Side-chain changes in a minibinder directed at dTDP-4-dehydrorhamnose reductase

The starting design was a 66-residue minibinder that lay against a bacterial dTDP-4-dehydrorhamnose reductase mainly through its second helix and the loop preceding it. No binding was measured, and all structures and effects described here came from structure prediction.

Target sequence: MGPRKVIWIAGATGRIGQAVERLLDHGDYVIITTDTELDVTDHEAVLQYVSINRPNIVINCAAMADEAACEAHPVEAYRVNAMGARNLAAAAWSVGASIVQLSTDDVFSGTERGSYNEFDTVLPRDNAYAKSKIAGENFVRELNPKHVIVRSNWVYGAEPGYWLANLLMAARTGTPFPVAENQLSSPTSVTTLAACIVALIESEEYGLFHAADEGVTSRLDFAREVLRLAGLSDGCLRPVNDPAEARTVNLVNLMLTMTGIYTMPTWQDDLRDYLAAHDLLA

Starting binder sequence: MTKDELKKAVKKNLKEVDFSGKTKEDVAEAVKFMFHLYKTFGRTGDLTDEEIDEVKEEVLKEYREQ

Structure prediction before any mutation:
């Protein structure tokens, strides 16, 4: 048996990075991780790290992901999301490594169409987050021929301080919880997304992949189903219907379908399995 | 993450919660649920379950005394 492949996860303390690390078998891989101690915007530092550690696979989970922060600090959003992706892709290729780049459904506005496969032309939301992520995709595609770009829909997990945890706390305490009824997508658990990423890594297929659960639901209907499955009252929910924020983004997983690498579950099955696995199911 | 950092993070999250009209038992159960989430999702770094429980008891005591 040859030496284990080396996987470098950048942004490893984030939800996706942690979920991927937990699924990877250390018997099969040598896993090295970084977060803010290695500045992905520092080209020389990234190149030096890669030249010393010589990963076979780089997983880029490093991002400035808060849309409001990106809008308030757009140059920093481009530095992290675009130049950081550029630096990792180029450094990975300098040692023949592949790169997995996490991207977003915000590459589609969702105001003119509702369904998008990997071959549809991107028309992003008009915000710094979406634009910086598209710029990152472009760098990765151009600089690393062994790229895997993964776009997901609305990713959830019950980590404290995030949307799902906040919903569960609001229901338990009767705290009003505003939730949009006119924003539709396919909610995807962080666990299922991580499983898809591991399957993609093991397949050694390259290219652009949508990785979203099957089926479409609103934020409001998703919140109702969470609370129903958790055995909690939905009395905390405050529907919001701002016409200016209306959007529908159904990512069609055409590449996963054509390759057979991984089958995304329905959002309903994923949610039930996620809640059961974390002692949140009633 | 340190115990002080965990305590600050938990208290920040709890500030978003409306406890008006709730019994002390209801507040205690909400606090316990928050710490269950911290334990389950491992966002506590190197802290042991015992260390997390110590922070939980400190926070519970503070809410009982309010």
């Amino acid at each position: 048996m040859g030496p284990r492949k080396v996987i470098w996860i950048a942004g490893a303390t984030g939800r996706i990075g942690q979920a991927v690390e937990r699924l990877l078998d250390h018997g099969d891989y040598v896993i090295i991780t970084t977060d803010t101690e290695l500045d992905v915007t520092d080209h020389e530092a990234v190149l030096q790290y890669v030249s010393i550690n010589r990963p076979n696979i780089v997983i880029n989970c490093a991002a400035m992901a808060d849309e409001a922060a990106c809008e308030a600090h757009p140059v920093e959003a481009y530095r992290v999301n675009a130049m950081g992706a550029r630096n990792l892709a180029a450094a990975a290729w300098s040692v023949g490594a592949s790169i997995v780049q996490l991207s977003t459904d915000d590459v589609f506005s969702g105001t003119e169409r509702g369904s998008y496969n990997e071959f549809d032309t991107v028309l992003p939301r008009d915000n710094a987050y979406a634009k910086s992520k598209i710029a990152g995709e472009n760098f990765v595609r151009e600089l690393n021929p062994k790229h895997v770009i993964v776009r997901s829909n609305w990713v959830y997990g019950a980590e404290p301080g995030y949307w799902l945890a906040n919903l569960l706390m609001a229901a338990r305490t009767g705290t009003p919880f505003p939730v949009a009824e006119n924003q539709l997508s396919s909610p995807t658990s962080v666990t299922t997304l991580a499983a898809c990423i591991v399957a993609l890594i093991e397949s050694e297929e390259y290219g652009l992949f949508h990785a979203a659960d099957e089926g479409v639901t609103s934020r409001l209907d998703f919140a109702r189903e969470v609370l129903r499955l958790a055995g909690l009252s939905d009395g905390c929910l405050r529907p919001v219907n701002d016409p200016a924020e209306a959007r529908t983004v159904n990512l069609v997983n055409l590449m996963l379908t054509m390759t057979g690498i991984y089958t995304m579950p329905t959002w309903q099955d994923d949610l039930r399995d996620y809640l059961a696995a974390h002692d949140l199911l009633a | 993450m340190t115990k002080d950092e965990l305590k600050k993070a938990v208290k920040k999250n709890l500030k978003e919660v409306d406890f008006s009209g709730k019994t002390k038992e209801d507040v205690a159960e909400a606090v316990k649920f928050m710490f269950h989430l911290y334990k389950t999702f491992g966002r506590t770094g190197d802290l042991t379950d015992e260390e997390i429980d110590e922070v939980k008891e400190e926070v519970l005591k503070e809410y009982r005394e309010q």

On the binder's second helix, F33 rested against target residues L168, M169, R172 and L280. Binder M34, L37 and Y38 met target M169, A165 and P160, respectively, while F41 reached A158, E159 and H278. The binder's loop ran along target T173 and T175.

The first variant, A30→G, altered a second-helix alanine that grazed target M169 and T173. Binding was predicted to be comparable, and the starting design remained the baseline. Glycine kept both marginal contacts and the neighbouring loop gained a few others, so the methyl group seemed dispensable.

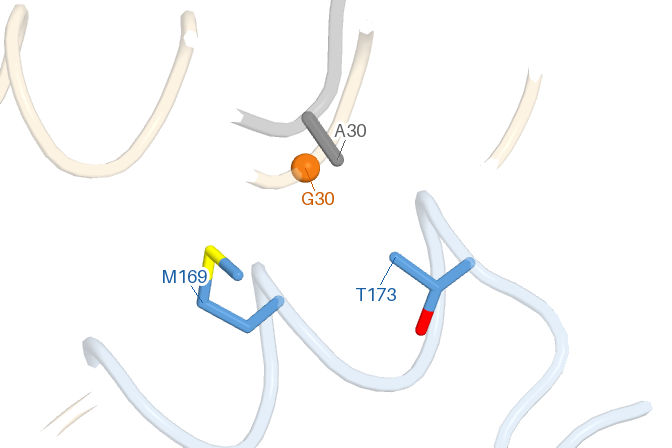
A30→G beside target M169 and T173, with the old side chain in gray, the new one in orange and target residues in blue. Dashes in these pictures mark polar contacts in a single prediction; the text follows the consensus of the predictions, so the two can differ.

L37→F replaced the second-helix leucine lying against target A165. Predicted affinity fell sharply. The binder could not be placed reliably, perhaps because a rigid ring did not fit the space that leucine had filled.

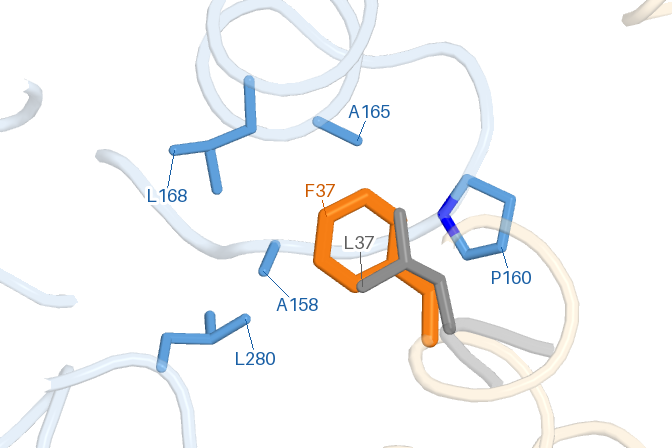
L37→F among target A158, P160, A165, L168 and L280.

L37→Y/T40→S changed the same leucine along with a threonine one turn on that skimmed target H278. The pair was predicted to destabilize the complex greatly, and again no dependable pose emerged. This was consistent with poor tolerance of rings at position 37, although the serine may have contributed.

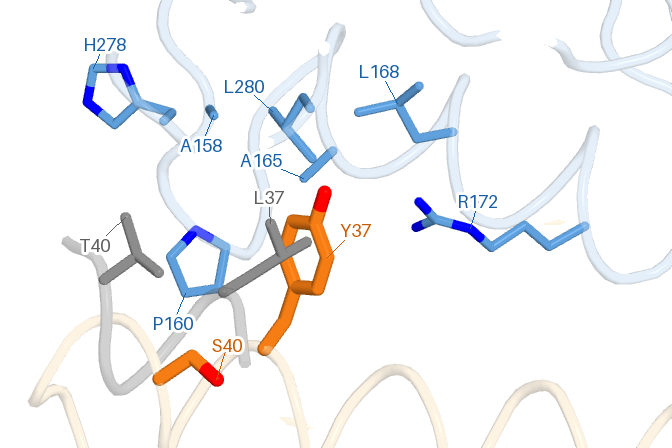
L37→Y/T40→S with target P160, A165, L168 and H278 among the residues drawn.

N13→F/M34→W altered a first-helix asparagine at the edge of target P160 and G161, and the methionine against target M169. Computationally, this variant bound far less favorably than the baseline. Its placement was uncertain, and either large ring might have crowded the interface.

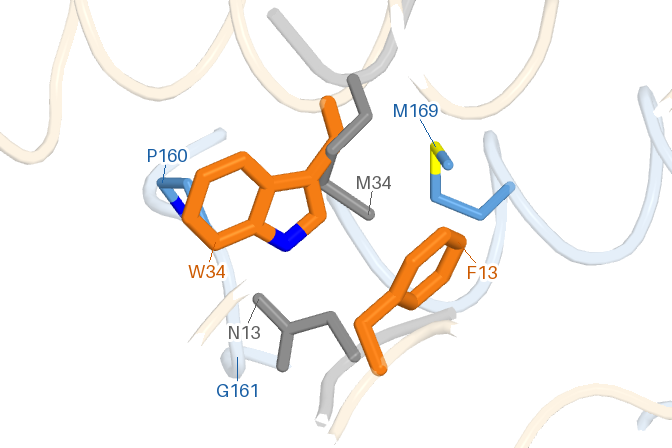
N13→F/M34→W near target P160, G161 and M169.

V17→S/D18→H acted on the binder's loop, where valine contacted target T173 and the aspartate's backbone hydrogen-bonded to target T175. The modelled grip was much weaker. Histidine preserved the backbone bond, but serine left T173 and only brushed T175. The loss of valine's nonpolar surface was a plausible but unisolated cause.

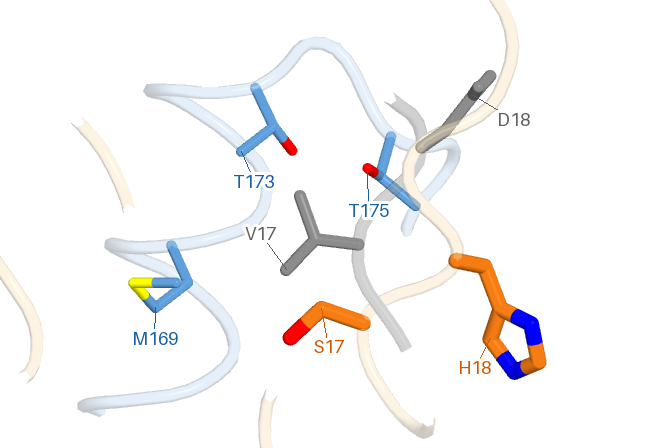
V17→S/D18→H beside target M169, T173 and T175.

A30→L/R43→E combined the alanine near target M169 and T173 with an arginine, just beyond the second helix, that lightly touched target E159. The prediction pointed to a large loss of affinity, with no trustworthy pose. Leucine may have been too bulky, or the new glutamate may have been repelled by E159.

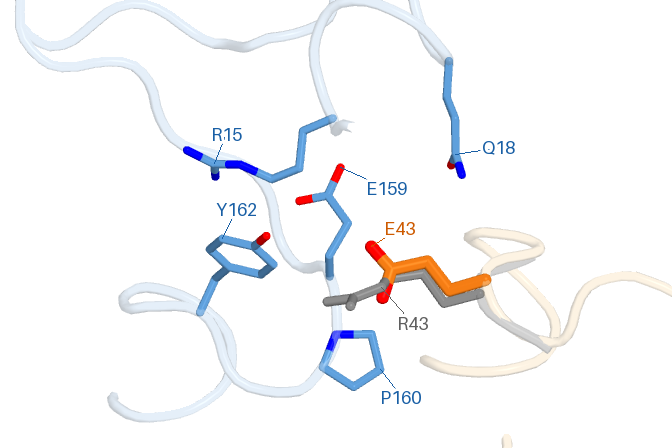
R43→E near target R15, Q18, E159, P160 and Y162.

H36→F replaced a second-helix histidine that made only glancing contact with target H278 and D279. Binding was predicted to be better, and the variant became the baseline. Phenylalanine settled against target L280, probably extending the hydrophobic patch already formed there by binder F33.

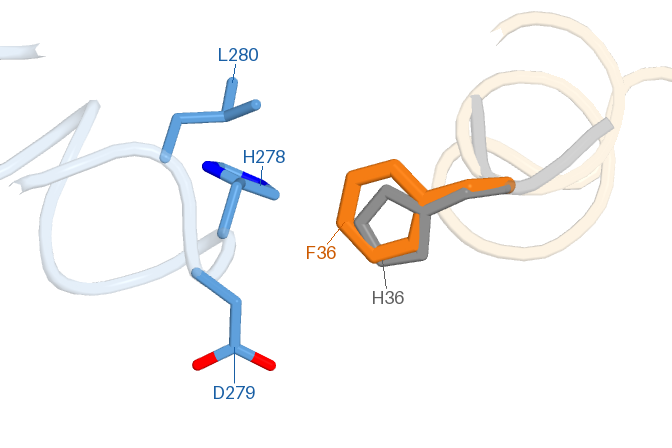
H36→F beside target H278, D279 and L280.

A30→S returned to the alanine bordering target M169 and T173. Computed affinity dropped steeply. Serine made the same faint contacts, which left the result unexplained. Since glycine had been tolerated, an unpaired hydroxyl beside the methionine was one possible cost.

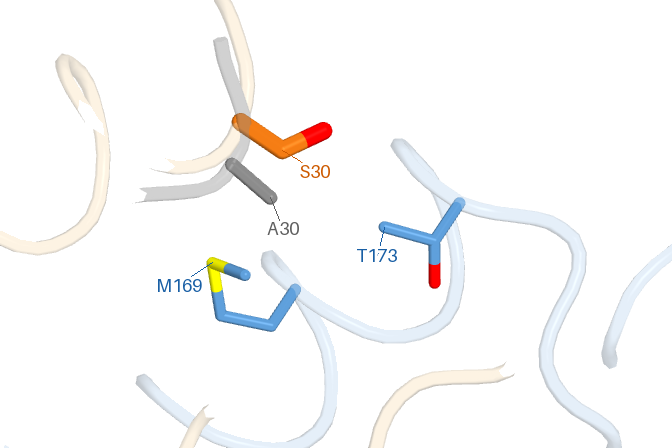
A30→S beside target M169 and T173.

F33→Y/R43→K changed the phenylalanine nestled among target L168, M169, R172 and L280, and the arginine, which in this baseline lay against target Q18. The modelled complex was destabilized. Lysine retained Q18, whereas tyrosine lost both leucines, suggesting that its hydroxyl was ill suited to that nonpolar site.

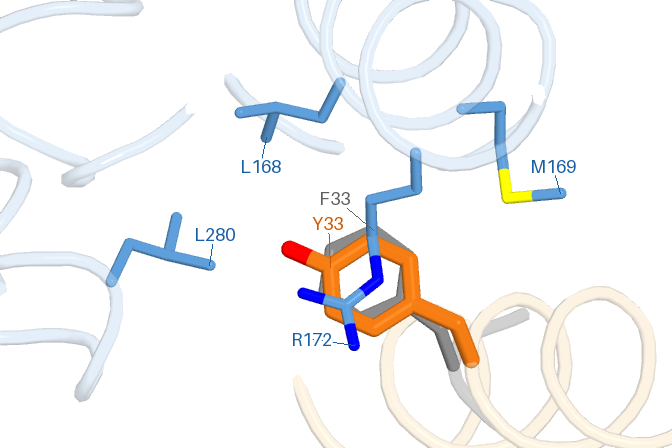
F33→Y among target L168, M169, R172 and L280.

E16→Q/Y38→F altered a first-helix glutamate just touching target T175 and the tyrosine resting on target P160. In the computation this variant bound more favorably than the baseline, and both changes were carried forward. Glutamine formed a hydrogen bond to target N166, phenylalanine stayed on P160, and binder N13 gained a bond to the backbone of target G161. The new polar contacts or a less polar ring over the proline could each have helped.

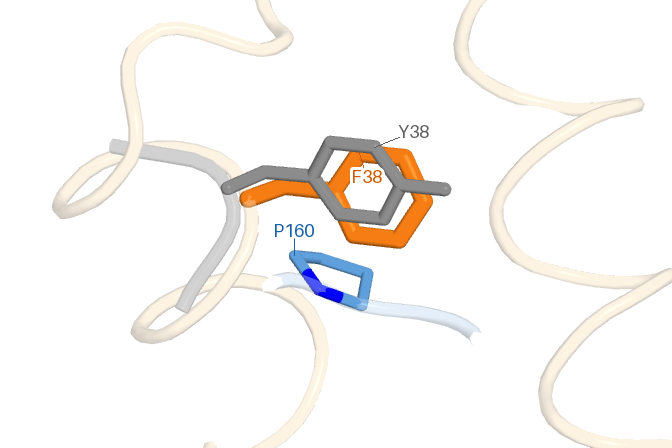
Y38→F against target P160.

F33→Y/F38→L changed the ring contacting target L168, M169, R172 and L280 together with the ring on target P160. The binder was predicted to hold the target far less well. Tyrosine again lost L168 and L280, strengthening the case against a hydroxyl there. Leucine still reached P160 but may have covered it less effectively than a flat ring.

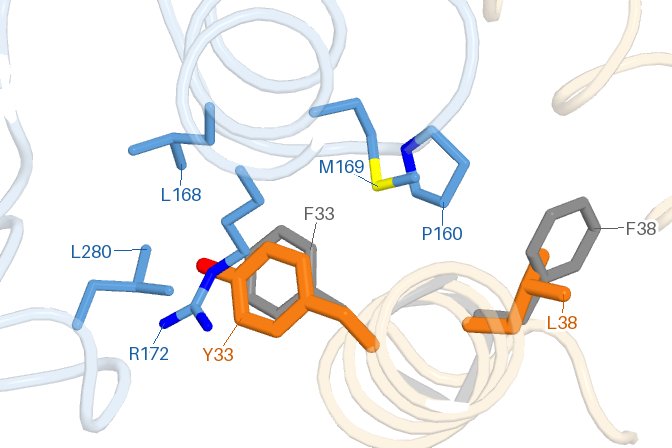
F33→Y/F38→L with target P160, L168, M169, R172 and L280.

N13→V/F36→H replaced the asparagine bonded to the target's G161 backbone and the phenylalanine against target D279 and L280. A large loss of affinity was predicted. Valine touched P160 and G161 but had no side-chain group to form the bond, and histidine made only slight contact with H278. Reversing the earlier change at position 36 probably accounted for part of the loss.

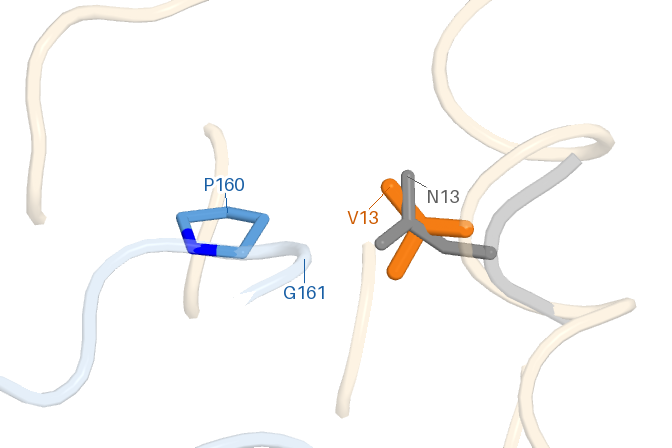
N13→V beside target P160 and G161.

K22→Q/M34→Q altered a loop lysine hydrogen-bonded to the backbone of target T173 and the methionine against target M169. Binding was expected to improve, and this variant became the baseline. Binder Q22 lay against target T175, Q34 kept M169, and V17 shifted from T173 to N166, while N13 lost its bond to G161. These mixed rearrangements offered no clear explanation, and neither change could be credited alone.

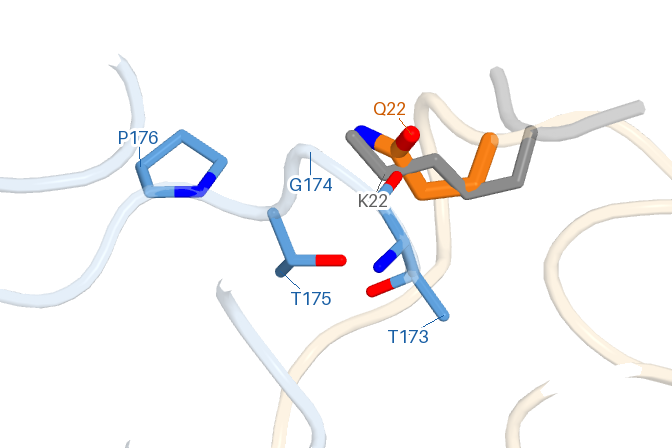
K22→Q near target T173, G174, T175 and P176, with the old binder laid onto the new pose.

N13→L/F36→K changed the asparagine beside target G161 and the phenylalanine on target L280. Predicted affinity fell, and the baseline was kept. Leucine contacted P160 and G161, and lysine formed a salt bridge and a backbone hydrogen bond with target D279. However, L280 was released and binder Q16 lost its bond to N166. An exposed salt bridge may have been poor compensation for those contacts.

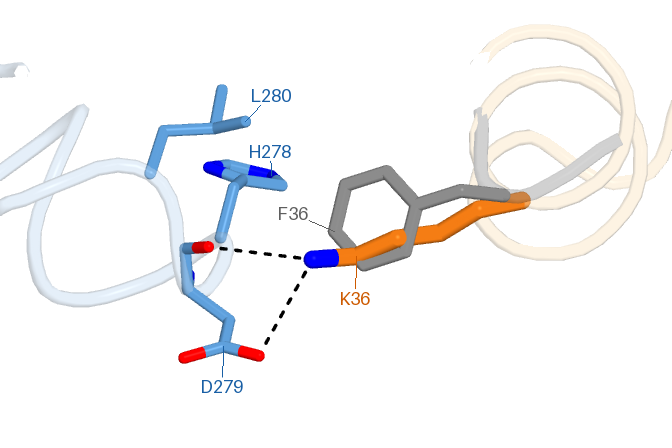
F36→K beside target H278, D279 and L280.

The best design overall therefore carried E16→Q/K22→Q/M34→Q/H36→F/Y38→F. It was predicted to bind far better than the starting design, and its interface was modelled with confidence.

Final binder sequence: MTKDELKKAVKKNLKQVDFSGQTKEDVAEAVKFQFFLFKTFGRTGDLTDEEIDEVKEEVLKEYREQ

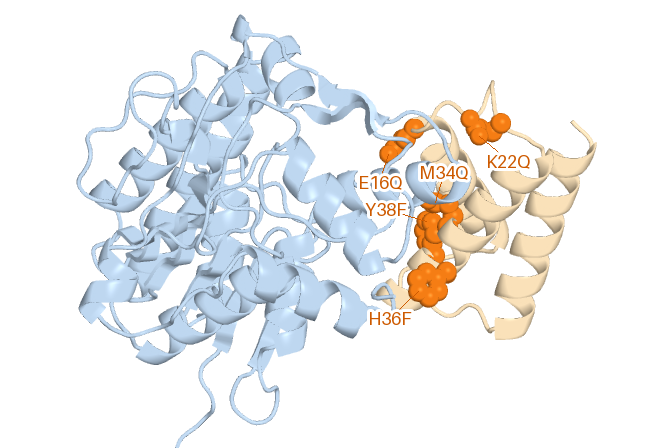
The whole final complex, with the target in pale blue, the binder in pale orange and side chains that differ from the start as orange spheres.

For this target, the predictions favored a largely hydrophobic second helix on the binder: phenylalanine at 33 against target L168, M169, R172 and L280, phenylalanine at 36 on L280, leucine at 37 on P160 and A165, and phenylalanines at 38 and 41 around P160. Position 30 suited alanine or glycine. Around this core, the best design placed binder Q16 at target N166, V17 and Q34 at M169, Q22 at T175, E29 in a salt bridge with R172, and R43 in a hydrogen bond with target Q18, although none of these was tested singly.

The clearest changes to avoid were serine at binder position 30 and phenylalanine at 37, with histidine also disfavored at 36. Evidence from paired changes argued more tentatively against tyrosine at 33 or 37, lysine at 36, leucine at 30 or 38, tryptophan at 34, serine at 17, glutamate at 43 and hydrophobic replacements for N13.